Reshaping a minibinder against the Med15 KIX domain of a filarial worm

The target was a Mediator complex subunit 15 KIX domain-containing protein from Filarioidea, possibly just one domain of it.

Target sequence: MFPWRQELSRERRLFILQRIRLILISGRCSWAQAIPSIDLHASLVAAERRAYDHARTFDSYVCLIFTFASHEARRRLQLQQRQQQMQEREVRGELSSDVSENAQL

The site was largely helical, a patch of nonpolar side chains with charged and polar residues around it. All structures and binding effects described here were predicted by computation, and none was measured.

Starting 71-residue minibinder: SFEFFEEALESAASSGNAEMVIDALVKRQDDLEKLKEALEKIKKKYAKKPGSPKILKIINAALEFVDVVTQ

The binder met the site mainly through helices 2 and 4. Each round applied its swaps to the parent sequence, meaning the best design up to that point.

1. The first round combined K57F and V69H in helix 4, where binder Lys57 had rested on target Cys63, and binder Val69 on target Ile23 and Leu24. The pair was a large predicted loss for binding. No reliable bound arrangement emerged, so any explanation is an inference, but polar histidine may have suited those aliphatic neighbours poorly.

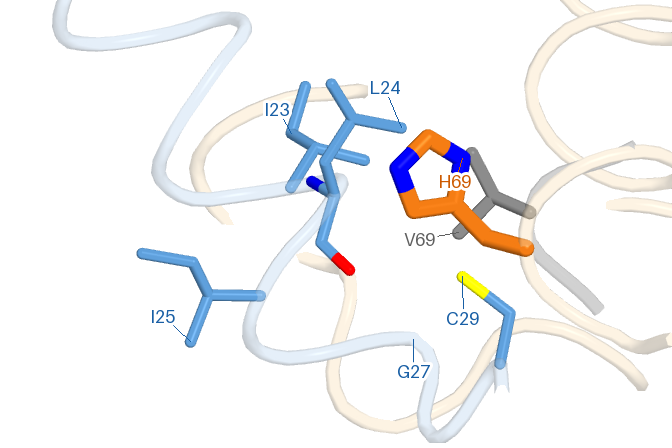
V69H is overlaid on the parent's pose near target Ile23 and Leu24, with the old side chain gray, the new one orange and target residues blue. Only one of the repeated predictions is pictured each time, with dashes for its possible hydrogen bonds; the description keeps to bonds found in a majority of the models.

2. A18H, D67L and V68L came next. Binder Ala18, in helix 2, had touched target Asp59 and Val62, with a backbone hydrogen bond to Asp59. In helix 4, binder Asp67 had grazed target Arg74, while Val68 lay against target Ala73 and Arg74. Applied together, the swaps were predicted to be highly detrimental. The binder could not be placed with confidence, perhaps because histidine needed more room than alanine's close approach allowed.

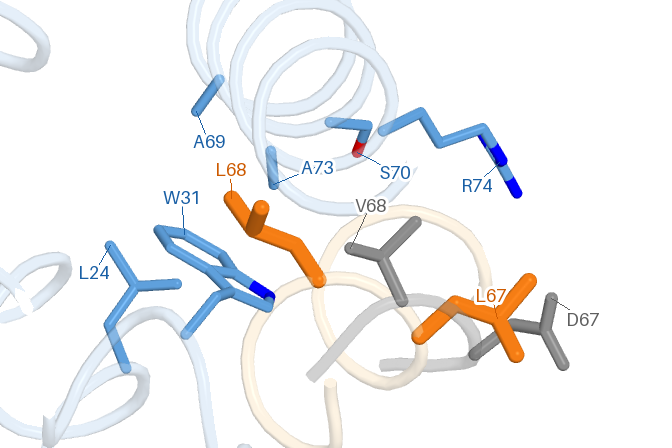
V68L and D67L are overlaid on the parent's pose near target Ser70, Ala73 and Arg74.

3. E19V and E64Y each replaced a glutamate. Binder Glu19, in helix 2, had formed salt bridges with target Arg12 and Arg19 and touched target Phe58, while binder Glu64, in helix 4, had paired with target Arg74 and touched target Ser70. Predicted affinity afterwards was sharply reduced, and the binder's position became uncertain. Removing negative charge opposite arginines was a plausible cause.

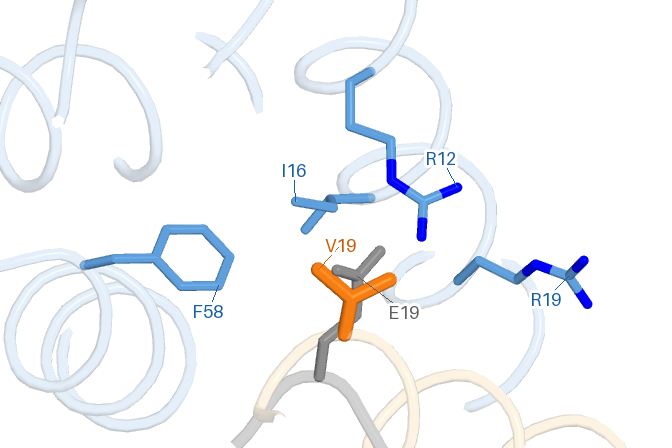
E19V is shown with target Arg12, Ile16, Arg19 and Phe58.

4. This round paired D23L in helix 2 with L32F in helix 3. Binder Asp23 had made a salt bridge to target Arg19, and binder Leu32 had only brushed target Ile23 and Gly27. The computed result was a steep regression from the parent sequence, without a dependable complex. Leucine cannot pair with arginine's charge, although the added phenylalanine may also have mattered.

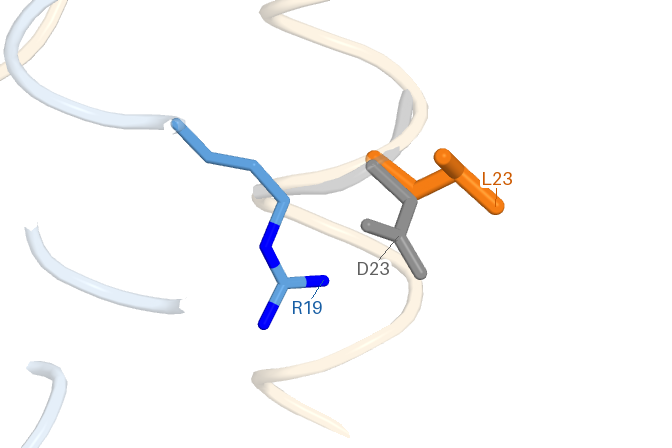
D23L is overlaid on the parent's pose beside target Arg19.

5. G16L changed a binder loop glycine that had skimmed target Asp59, and A61T changed a helix 4 alanine that had sat against target Cys63 and Phe66. The bottom line was much poorer predicted binding, with no convincing placement. The loop may have needed glycine's flexibility, or branched threonine may have crowded a tight contact.

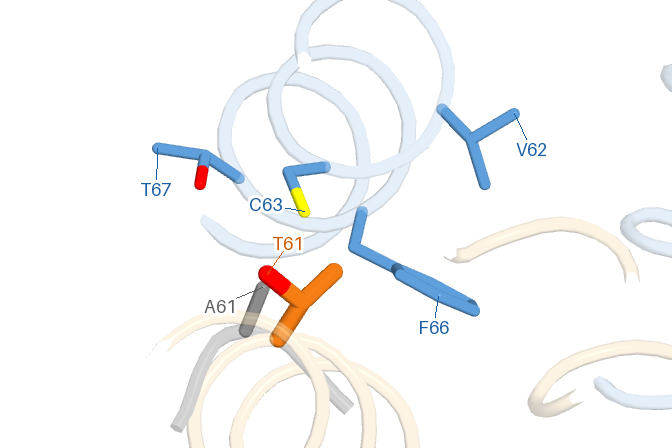
A61T is overlaid on the parent's pose near target Cys63 and Phe66.

6. A13E altered a helix 1 position without lasting target contact, and A62L enlarged a helix 4 alanine that had touched target Phe66. Modelled binding deteriorated. Binder Leu62 still reached target Phe66, but binder Ala61 lost that ring and binder Val69 lost target Ile23. Binder Ile22 also traded target Ile20 for Ile16, suggesting that the fit had shifted across both contacting helices.

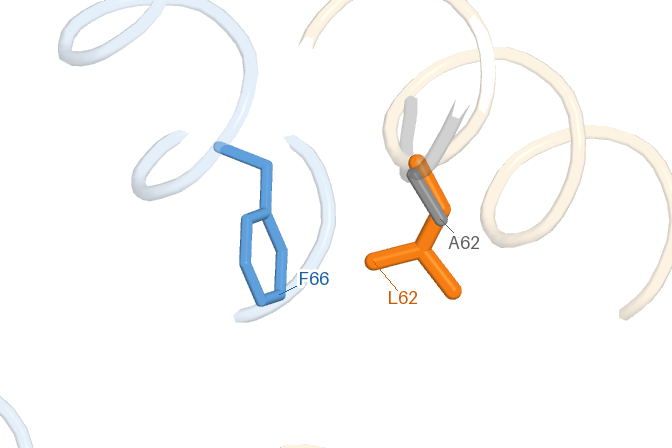
A62L is shown beside target Phe66.

7. Q29I, A61F and F65A were tried together. Binder Gln29, in a loop, had touched target Leu22 and hydrogen-bonded to target Ser26, and binder Ala61 had met target Cys63 and Phe66. Binder Phe65, in helix 4, had nestled among target Ile20, Ile23, Leu24, Phe66 and Ala69. The set was a heavy loss for predicted binding and left the docking unresolved. Removing the ring probably emptied a hydrophobic hollow that a ring one turn away could not refill.

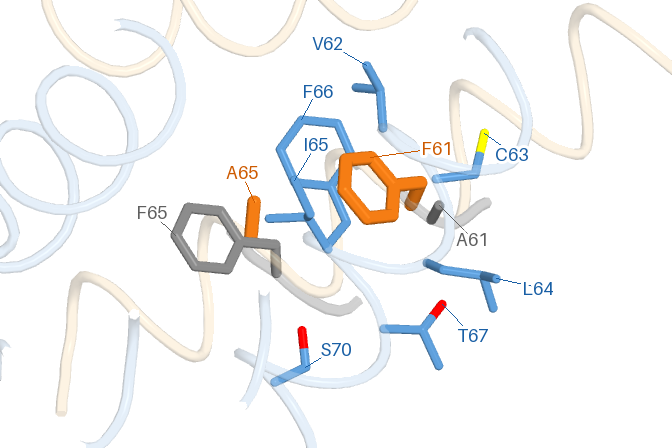
F65A and A61F are overlaid on the parent's pose near target Cys63, Phe66 and Ser70.

8. Q29K replaced the same glutamine beside target Leu22 and Ser26, while I58L reshaped a helix 4 contact with target Cys63. In this binder, the swaps were predicted to be beneficial, and both entered the parent sequence. Binder Lys29 kept the packing without the hydrogen bond, and binder Leu58 stayed on target Cys63. That bond thus appeared dispensable. The contacts did not explain the gain, though leucine generally favors helices more than isoleucine does.

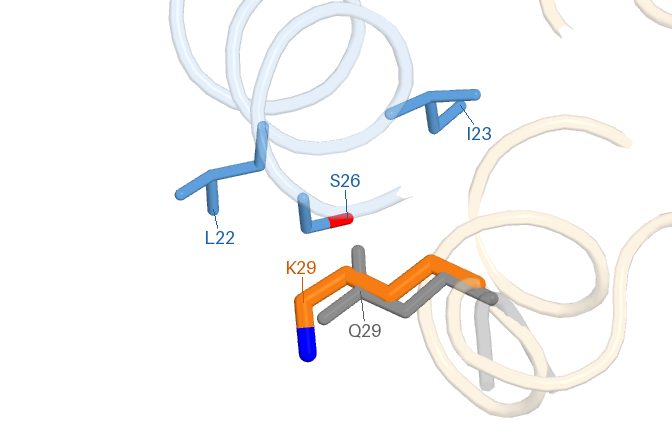
Q29K is shown with target Leu22, Ile23 and Ser26.

9. A61L enlarged the binder alanine facing target Cys63 and Phe66, and F65Y added a hydroxyl to the ring lodged by target Ile20, Ile23 and Leu24. Expected affinity fell greatly, and no trustworthy complex was obtained. Burying a hydroxyl without a partner is costly, and leucine at binder position 61 may have caused crowding, as threonine and phenylalanine could have earlier.

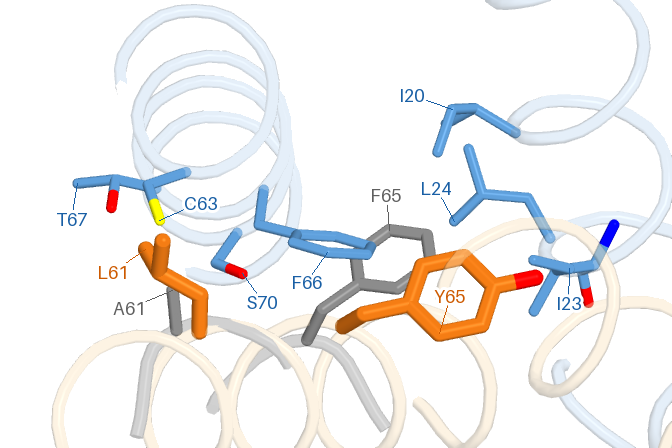
F65Y and A61L are overlaid on the parent's pose near target Ile20, Ile23, Leu24 and Phe66.

10. F5L in helix 1 and R28Y in helix 2 changed binder residues that had made no persistent target contact. The prediction was an improvement on the parent sequence, and both were carried forward. Neither new side chain engaged the target steadily, but binder Val21 now reached target Phe66. The benefit was presumably indirect, through the binder's own packing or less positive charge near an arginine-rich site.

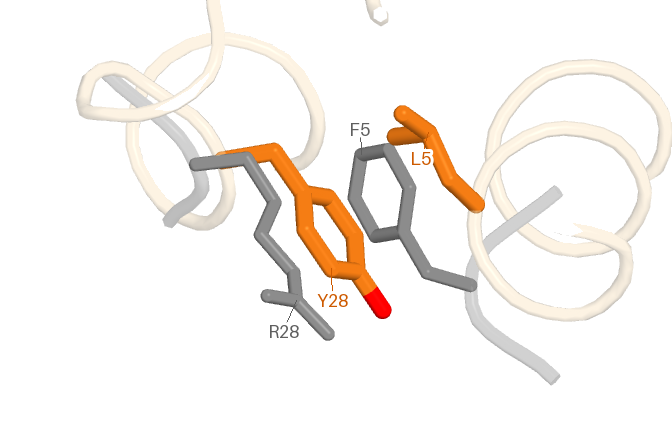
F5L and R28Y are shown, with no target residue near enough to draw.

11. A12V, A62I and V68I each added nonpolar bulk. Binder Ala12, in helix 1, had lacked stable contact, binder Ala62 had touched target Phe66, and binder Val68 had lain against target Ser70, Ala73 and Arg74. The upshot was improved predicted binding, and all three joined the parent sequence. Binder Ile68 kept those neighbours and added a backbone hydrogen bond to target Trp31. Binder Val12 grazed target Asp59, and binder Ile62 held target Phe66, although binder Val21 and Leu58 lost that ring and binder Ala61 left target Cys63. The larger side chains may have filled space better, but none was tested alone.

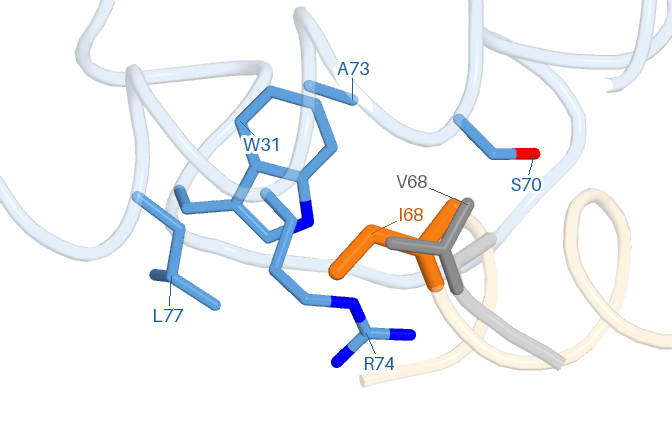
V68I is shown with target Trp31, Ser70, Ala73 and Arg74.

12. I22M, I68E and T70Y followed. Binder Ile22, in helix 2, had sat among target Ile16, Arg19, Ile20, Val62 and Phe66. Binder Ile68 had the contacts just described, and binder Thr70 had brushed target Cys29. Binding weakened in the model. Binder Met22 lost target Ile20 and Val62, and binder Ala18 left target Asp59 and Val62. Binder Glu68 gained a salt bridge to target Arg74 but gave up target Trp31 and Ala73, while binder Tyr70 found no steady partner. The new charge pair apparently could not repay the lost packing and hydrogen bonds.

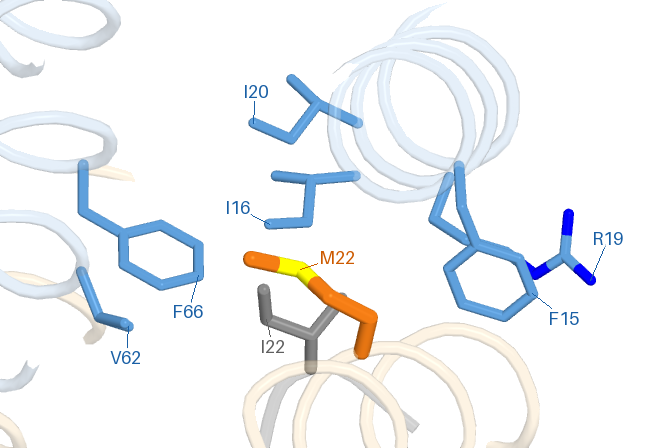
I22M is shown with target Ile16, Arg19, Ile20, Val62 and Phe66.

13. D23Q neutralized the binder aspartate paired with target Arg19, and D67E lengthened the one grazing target Arg74. Together they were a large loss for computed binding. Binder Gln23 merely skimmed target Phe15, and binder Glu67 made no lasting contact. Binder Glu19 also lost target Arg19, and binder Ala18 lost its hydrogen bond, though binder Glu64 gained a salt bridge to target Arg74. As in round 4, the charge at binder position 23 seemed important.

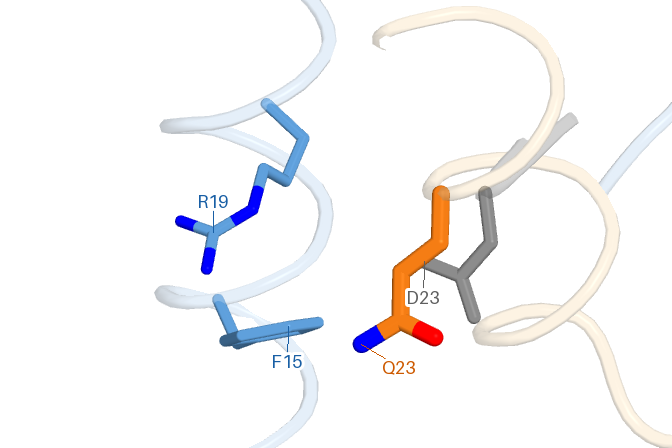
D23Q is shown with target Phe15 and Arg19.

14. L25W enlarged a helix 2 leucine that had pressed against target Ile23 and Phe66, and Q71Y replaced the binder's terminal residue, then in light contact with target Cys29 and Ser30. These swaps were predicted to be strongly detrimental, and no clear binding position remained. Tryptophan was perhaps too large for the middle of the interface.

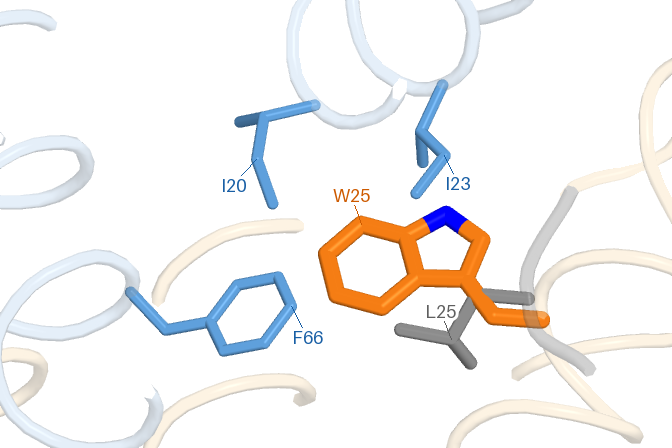
L25W is overlaid on the parent's pose near target Ile20, Ile23 and Phe66.

15. G16Y and Q71N changed the binder glycine skimming target Asp59 and the glutamine brushing target Cys29 and Ser30. Predicted affinity was much reduced. Binder Tyr16 only grazed target Arg12, as Asn71 did target Leu77. Binder Ala18 lost target Asp59 and Val62, which binder Val12 now contacted. Together with round 5, this suggested that glycine let the loop seat the start of helix 2.

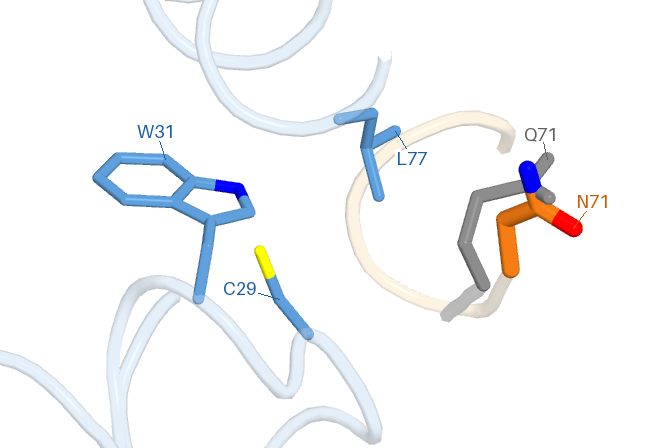
Q71N is shown with target Cys29, Trp31 and Leu77.

16. A18F, L58T and F65W altered the binder alanine against target Asp59 and Val62, the leucine on target Cys63, and the ring beside target Ile20, Ile23 and Leu24. The prediction was a major regression from the parent sequence, with the binder's placement unsettled. Either larger ring could have overfilled its space, and threonine could have weakened helix 4.

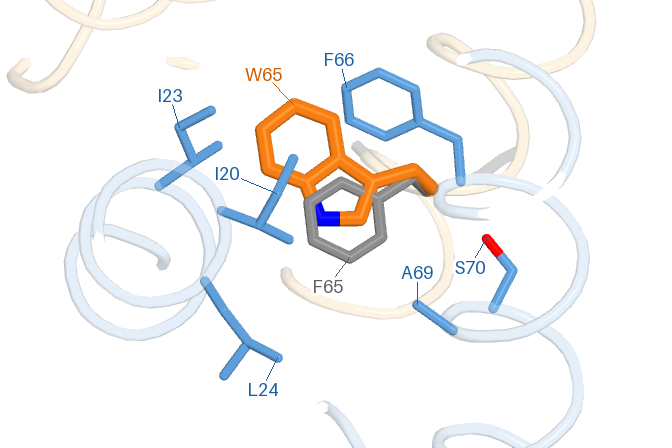
F65W is overlaid on the parent's pose near target Ile20, Ile23, Leu24 and Phe66.

The best design came from round 11 and carried F5L, A12V, R28Y, Q29K, I58L, A62I and V68I. It was predicted to bind far better than the start, through a confidently modelled interface.

Final sequence: SFEFLEEALESVASSGNAEMVIDALVKYKDDLEKLKEALEKIKKKYAKKPGSPKILKLINAILEFVDIVTQ

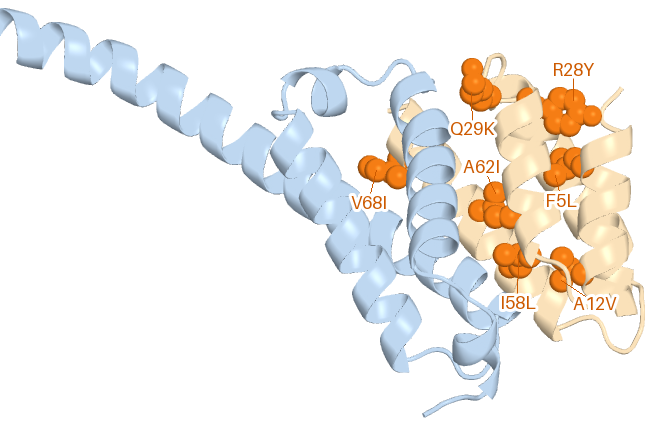
The whole final complex is shown with the target pale blue, the binder pale orange and side chains that differ from the start as orange spheres.

The predictions favored a closely fitted hydrophobic centre, with binder Ile22, Leu25, Val26, Ile62, Phe65 and Val69 covering target Ile20, Ile23, Leu24 and Phe66. Beside it, they favored acidic side chains at binder positions 19 and 23, facing target Arg12 and Arg19, and aliphatic ones at 58 and 68. They also favored keeping binder Gly16, Ala18 and Ala61 small.

Predicted gains came with modest reshaping and with swaps away from the contact surface. The changes to avoid appeared to be neutralizing those acids, enlarging the small residues, replacing binder Phe65, and putting bulky rings or polar groups into the aliphatic contacts. Because every round combined swaps, each of these preferences remained an inference.